The target is a bacterial mRNA interferase: MGRPRASSSRRDLGVNPSPLRGCLYWVAIPGEPGEKRRPALVVSVDARNRLADDVLVIPASTTLRVAPTHVRLRKGTGGLRRDSVLKCEQITTLPKRLLSESALGGPLSPVLLEDVQRGVLRAIGVAIE

The starting design is a 63-residue minibinder: SMTLEELLEEAKKRAREASGEAKETYRAMVRMAEQVLEDGSDDESKEEVAKDFGKQIKELEAQ

Co-folded model of the target and the binder:
Amino acid sequence: MGRPRASSSRRDLGVNPSPLRGCLYWVAIPGEPGEKRRPALVVSVDARNRLADDVLVIPASTTLRVAPTHVRLRKGTGGLRRDSVLKCEQITTLPKRLLSESALGGPLSPVLLEDVQRGVLRAIGVAIE
Amino acid sequence: SMTLEELLEEAKKRAREASGEAKETYRAMVRMAEQVLEDGSDDESKEEVAKDFGKQIKELEAQ
């Protein structure tokens, strides 16, 4: 009787895939009132996303304020329903359990992710022209 | 009142003349305006950006 019960068990039905770098998820931001949720971009590398209990995220807002550390996302990008701004200065760690099970949509393009990286660099004082 | 194209040119001028944090904000306005004008954004999105730019320019002037 050497057959382990692997199969498509109930555990498989409840398993959340690792968060994907470059994808937006609905997140519950700790410390905010009520049941407020907002989109956030996962920017941590896939190895961390798979192995750690938390990930690095950048929140998005529909308040279209300009700042050197903000990156505009047009509606439709990554599954967004409204024009939004990534606030790269608000990069933070977040427990994976606070992310939605599914991404809002596909990953941001490599070019757009480079813009995000520049926004983060500006936020930590690296001069980027 | 101003179009996004007009605000882009205004932000470029202000970025050249400003210093410090204001200069970096005007440079960010230039980057965002150029992105919006080239990324296939519709007229409604362009109008929203222009409105927000106009408001932020007035805020910067009040400082």
């Amino acid at each position: 009787m050497g057959r382990p019960r692997a199969s498509s068990s109930r555990r498989d039905l409840g398993v959340n895939p690792s968060p994907l770098r470059g994808c937006l998820y609905w997140v519950a931001i700790p410390g905010e009132p009520g049941e407020k949720r907002r989109p956030a971009l996962v920017v941590s590398v896939d190895a961390r996303n798979r192995l750690a209990d938390d990930v690095l995220v950048i929140p998005a807002s529909t308040t279209l304020r300009v700042a050197p550390t903000h990156v505009r996302l047009r509606k439709g990008t990554g599954g967004l329903r409204r024009d939004s701004v990534l606030k790269c200065e608000q990069i933070t760690t977040l427990p994976k359990r606070l992310l939605s099970e599914s991404a809002l949509g596909g990953p941001l393009s490599p070019v757009l992710l480079e813009d995000v990286q520049r926004g983060v660099l500006r936020a930590i004082g690296v001069a980027i022209e | 009142s101003m179009t996004l194209e007009e605000l882009l040119e205004e932000a470029k001028k202000r970025a050249r003349e400003a210093s410090g944090e204001a200069k970096e904000t005007y440079r960010a306005m230039v980057r965002m305006a150029e992105q919006v004008l080239e990324d296939g954004s519709d007229d409604e999105s362009k109008e929203e950006v222009a409105k927000d730019f106009g408001k932020q320019i007035k805020e910067l002037e009040a400082q």

The site centres on a target loop made up of Leu64, Arg65, Val66, Ala67 and Pro68, which offers mostly nonpolar side chains along with backbone groups for hydrogen bonding. Charged target residues flank it, among them Arg72, Arg74 and Asp83. The binder meets this surface mainly with its second and third helices. All structures and binding effects here, however plausible, are computed rather than measured.

## Round 1: Phe53

I'm worried that changing the binder's phenylalanine 53 to isoleucine might wreck binding. Should I be?

No, it is predicted to enhance binding greatly. Phe53 rests against the target's Val66, whereas the smaller Ile53 only grazes it. Elsewhere, the target's Arg72 loses its packing with the binder's Gln35 but gains a salt bridge to Asp39 and a hydrogen bond to Ser41. Removing the bulky ring may let the binder settle more favorably. This variant becomes the current lead, on which further mutations are made.

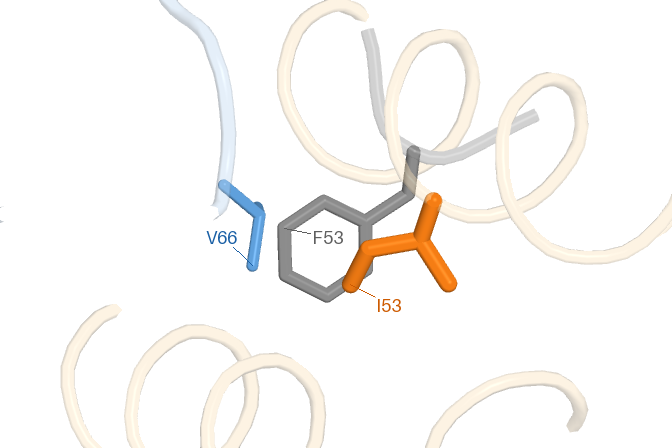
Phenylalanine 53 (gray) to isoleucine (orange), with the target's Val66 in blue. These views use one predicted model apiece and draw its polar contacts as dashes; the text follows the consensus of the predictions, so the two can differ.

## Round 2: Glu48

Does glutamate 48 to phenylalanine make this binder stickier to the target?

No, it is predicted to be far less sticky than the current lead. Both side chains lie against the target's Leu64, and phenylalanine removes a negative charge close to the target's Asp83. That sounds helpful, so the contacts do not explain the loss. Glu48 stays.

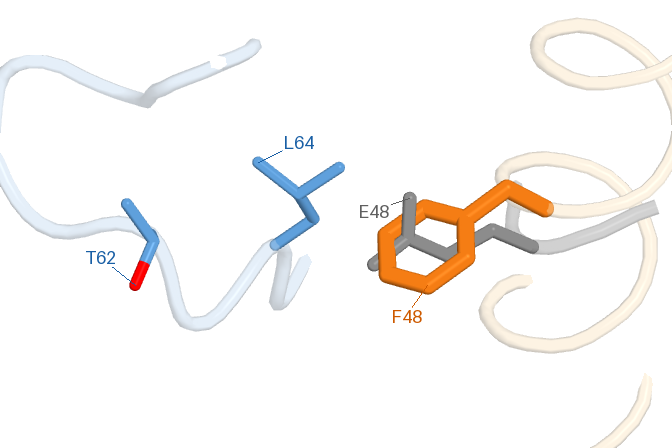
Glutamate 48 to phenylalanine, with the target's Thr62 and Leu64.

## Round 3: Ala28

Does alanine 28 to glycine improve binding, or is it a liability?

It's a predicted liability, so Ala28 is kept. Alanine's methyl group nestles against the target's Ala67 and Pro68, while glycine only brushes Val66 and Pro68. The binder's Gln35 regains packing with the target's Arg72, but that probably cannot make up for the missing methyl and glycine's tendency to loosen a helix.

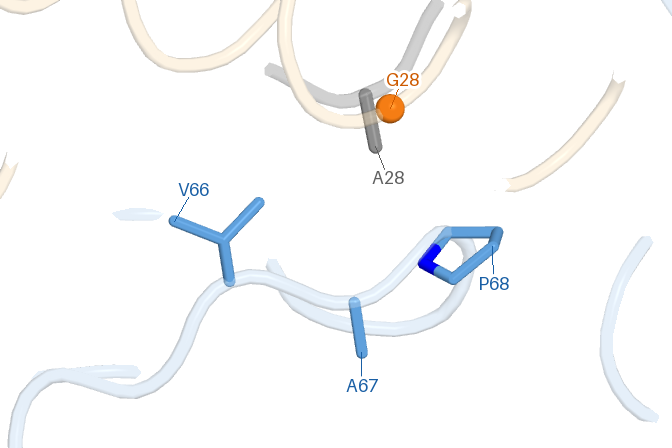
Alanine 28 to glycine, beside the target's Val66, Ala67 and Pro68.

## Round 4: Val49

Should I worry that valine 49 to isoleucine might spoil binding?

Yes, binding is predicted to worsen sharply. Val49, on the third helix, sits against the target's Leu64. Isoleucine is larger, yet makes only glancing contact with the target's Leu64 and Arg72. Its extra carbon may disturb a close fit, even though the binder's Gln35 and Asp39 gain packing. The mutation is dropped.

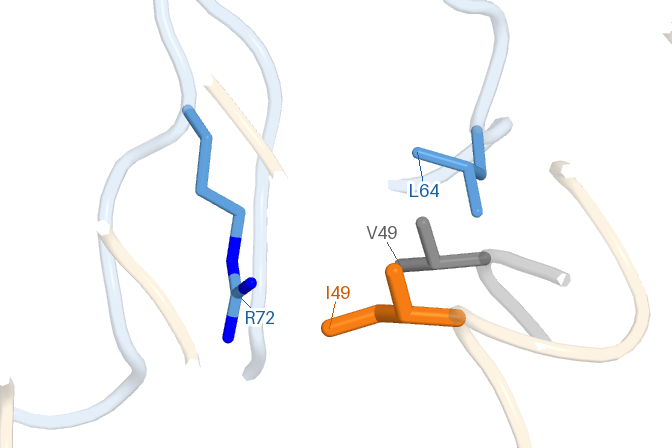
Valine 49 to isoleucine, with the target's Leu64 and Arg72.

## Round 5: Met32

Is the binder stickier after changing methionine 32 to lysine?

No, it is expected to be much less sticky. Met32 reaches from the second helix to the target's Val66 and Arg72. With lysine, no reliable bound arrangement emerges, plausibly because a charged tip is costly to bury where methionine packs. The current lead stands.

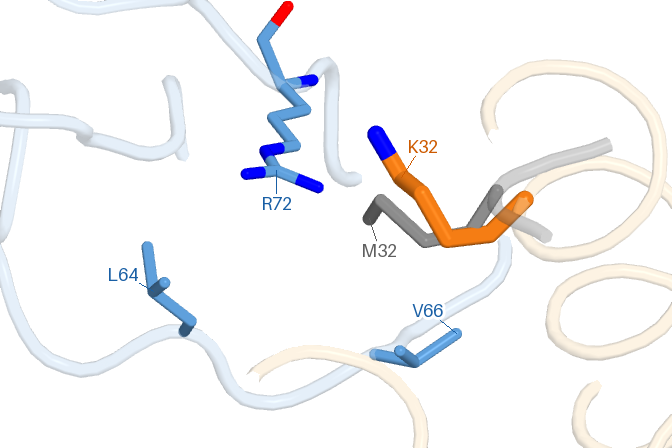
Methionine 32 to lysine, with the target's Leu64, Val66 and Arg72.

## Round 6: Met32

Does methionine 32 to glutamate help binding, or hinder it?

It hinders predicted binding severely and is set aside. Glutamate could in principle pair with the target's Arg72, but the complex cannot be modelled with confidence. Since both charges fare badly, methionine's nonpolar contact with the target's Val66 probably matters more than any charge pairing here.

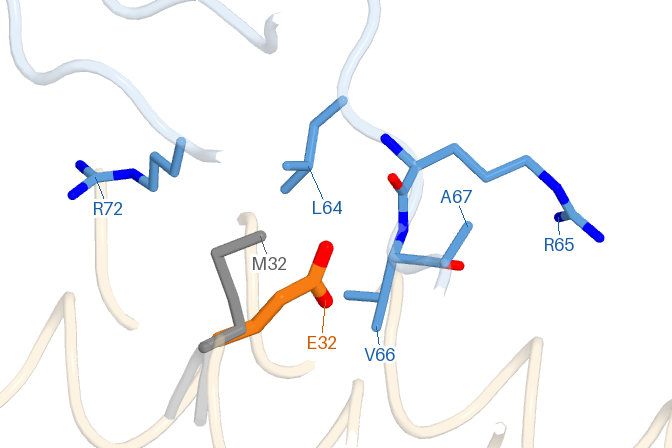
Methionine 32 to glutamate, laid onto the current lead's pose beside the target's Leu64 to Ala67 and Arg72.

## Round 7: Val36

I'm concerned that valine 36 to glutamine might damage binding. Should I be?

Yes, binding is predicted to be far worse. Val36, on the second helix, leans on the target's Arg72, whose long side chain offers a packing surface as well as a charge. The variant's placement is uncertain, but a longer, polar glutamine may be a poor substitute for that compact support. Val36 remains.

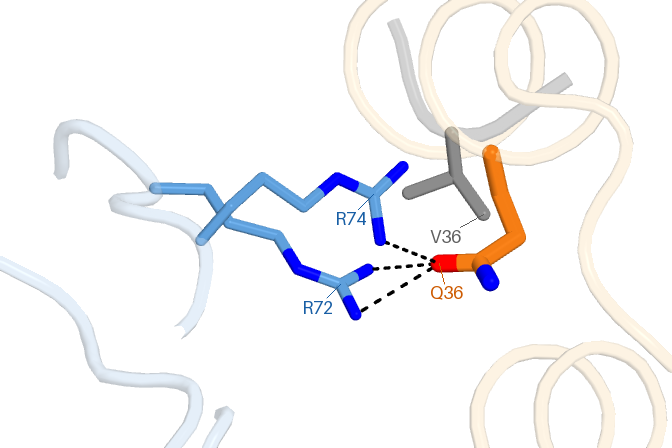
Valine 36 to glutamine, with the target's Arg72 and Arg74.

## Round 8: Met29

Does methionine 29 to leucine make the binder cling more tightly?

No, its predicted hold is much weaker, and Met29 is retained. Both residues pack against the target's Val66, so the contacts alone leave the difference unexplained. Leucine's branched shape may fit less easily than methionine's flexible chain.

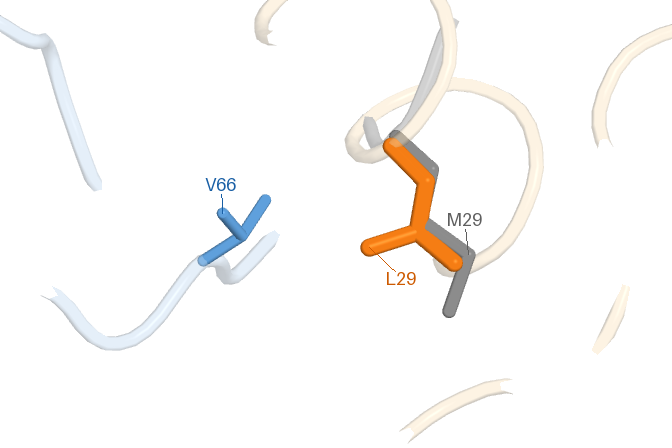
Methionine 29 to leucine, beside the target's Val66.

## Round 9: Gln56

Is glutamine 56 to asparagine an improvement or a liability?

It's a liability, with weaker computed binding. Gln56 lies along the target's Arg65 and hydrogen bonds to the backbone of Val66. Asparagine, one carbon shorter, only skims Val66 and apparently lacks the reach. The binder's Glu48 gains a hydrogen bond to the target's Leu64 backbone, but its Gln35 loses one to the Arg72 backbone, and its Glu59 loses a salt bridge with Arg65. Gln56 stays.

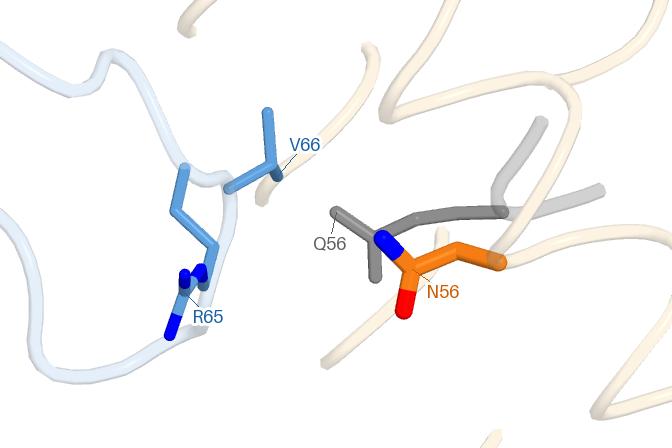
Glutamine 56 to asparagine, with the target's Arg65 and Val66.

## Round 10: Ile53

Is there reason to fear that isoleucine 53 to asparagine might wreck binding?

Yes, predicted binding falls steeply. Ile53 touches the target's Val66 only lightly, yet with asparagine the binder finds no convincing position on the target. Together with the phenylalanine result, this suggests a need for a nonpolar side chain of moderate size, perhaps partly to support the binder's own fold. Ile53 is kept.

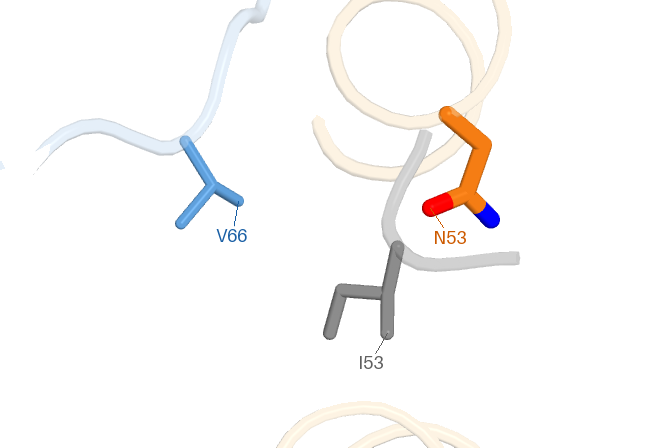
Isoleucine 53 to asparagine, overlaid on the current lead's pose near the target's Val66.

## Round 11: Met29

Does methionine 29 to isoleucine give a stickier binder?

No, a far less sticky one is predicted. Isoleucine meets the target's Val66 just as methionine does, so the contacts again offer no explanation. Both branched replacements fare poorly, which suggests that shape matters here beyond being nonpolar. The current lead is unchanged.

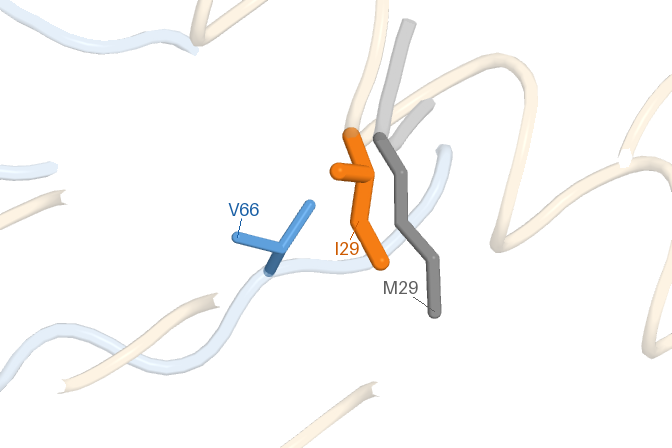
Methionine 29 to isoleucine, beside the target's Val66.

## Round 12: Asp39

Does aspartate 39 to asparagine benefit binding, or work against it?

It works strongly against predicted binding. Asp39 forms a salt bridge with the target's Arg72 and uses its own backbone to hydrogen bond to the target's Arg74. Asparagine has a similar shape but no charge, and yields no dependable model of the complex. The negative charge is probably what counts beside these arginines, and Asp39 remains.

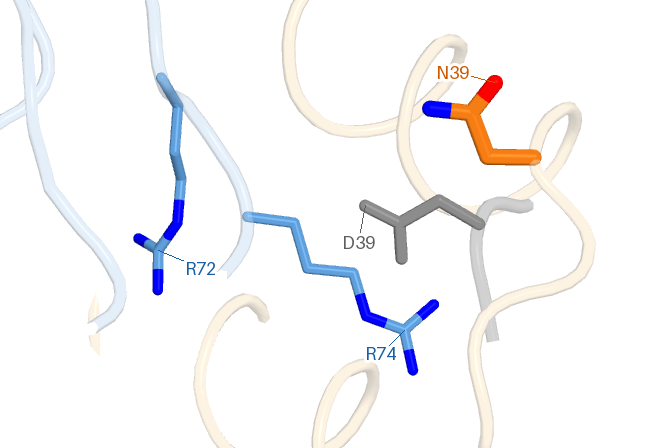
Aspartate 39 to asparagine, with the target's Arg72 and Arg74.

## Round 13: Asp52

I'm worried that aspartate 52 to tyrosine might ruin binding. Should I be?

Yes, binding is expected to suffer badly. Asp52, on the third helix, hydrogen bonds to the backbone of the target's Val66. How the tyrosine variant would sit is unclear, but its large ring likely sacrifices that bond and crowds the loop. The mutation is not carried forward.

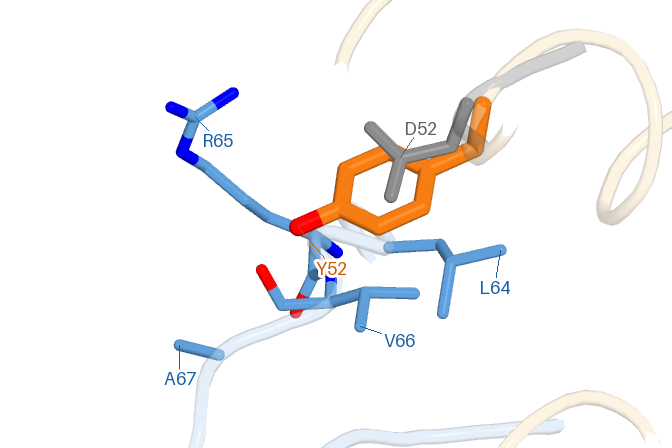
Aspartate 52 to tyrosine, laid onto the current lead's pose beside the target's Leu64, Arg65, Val66 and Ala67.

## Round 14: Ala28

Does alanine 28 to leucine make this binder stick better?

No, it is predicted to stick far less well. Ala28 fits against the target's Ala67 and Pro68, and with leucine no trustworthy bound structure appears. Glycine seems to fill too little of this space and leucine too much. The current lead keeps alanine.

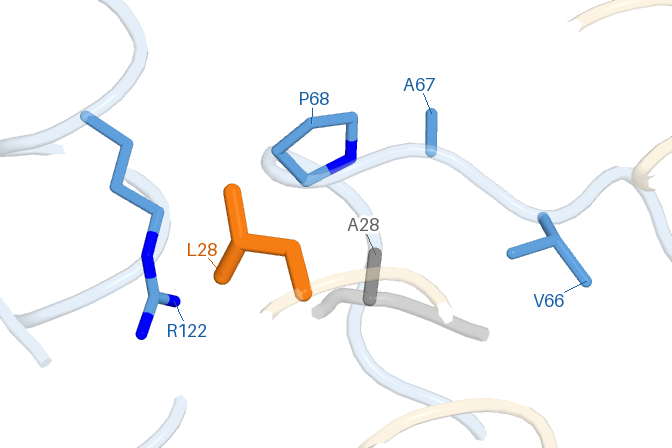
Alanine 28 to leucine, with the target's Val66, Ala67, Pro68 and Arg122.

## Round 15: Met32

Is methionine 32 to asparagine an asset or a liability?

It's predicted to be a major liability. Methionine spans the target's Val66 and Arg72, whereas the asparagine variant cannot be placed reliably. A neutral polar residue thus joins both charged ones, supporting the idea that this position needs nonpolar packing. Met32 stays.

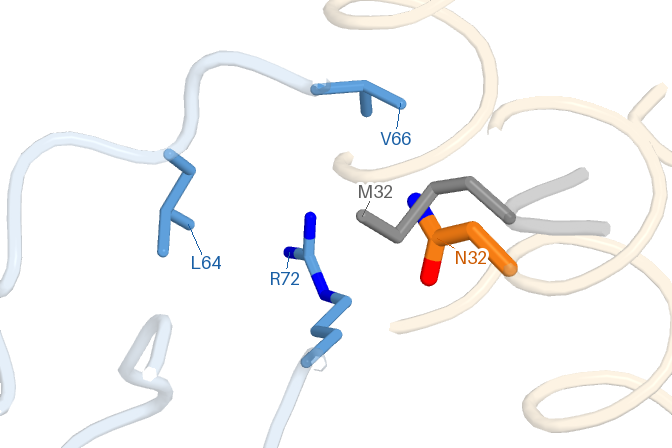
Methionine 32 to asparagine, with the target's Leu64, Val66 and Arg72.

## Round 16: Ser45

Should I worry that serine 45 to isoleucine might undermine binding?

No, it is predicted to strengthen binding greatly. Ser45 hydrogen bonds to the target's Asp83, while Ile45 packs against both Asp83 and Leu64. Covering the nonpolar leucine plausibly outweighs the lost bond. The binder's Asp39 also trades its backbone hydrogen bond to the target's Arg74 for packing and a salt bridge, and its Gln35 trades a hydrogen bond for packing on the target's Arg72. Its Glu48 is no longer close to the like charge of Asp83. This variant becomes the current lead.

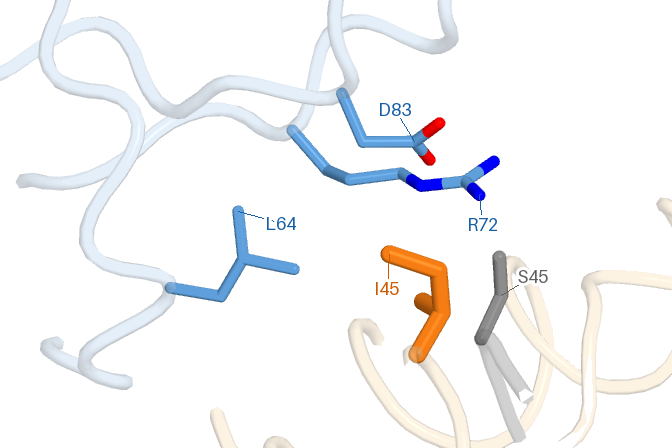
Serine 45 to isoleucine, with the target's Leu64, Arg72 and Asp83.

## The resulting design

The best design overall combines phenylalanine 53 to isoleucine with serine 45 to isoleucine. It is predicted to bind far better than the start, and its interface is modelled with confidence.

Its sequence is: SMTLEELLEEAKKRAREASGEAKETYRAMVRMAEQVLEDGSDDEIKEEVAKDIGKQIKELEAQ

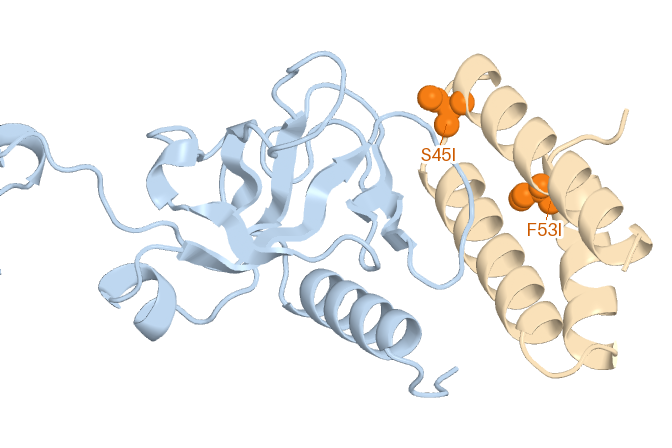
The whole final complex, with the target in pale blue, the binder in pale orange and its changed side chains, Ile45 and Ile53, as orange spheres.

What does this target want from a binder?

The predictions favor closely fitted nonpolar side chains along the target's loop: a small Ala28 against Ala67 and Pro68, Met32 and a moderately sized Ile53 against Val66, and Ile45 and Val49 against Leu64. They also favor methionine over leucine or isoleucine at binder position 29, although it is not among the final contacts.

Around that patch, the favored binder supports the target's Arg72 with a compact Val36 and offers the negative charge of Asp39 to both Arg72 and Arg74. Its Asp52 and Gln56 hydrogen bond to the target's backbone at Val66, and its Glu48 does so at Leu64.

The predictions argue against polar replacements at binder positions 32, 36 and 53, added bulk at 28 and 49, and aromatic rings at 48, 52 and 53. They also discourage removing the methyl at 28, neutralizing 39 or shortening 56.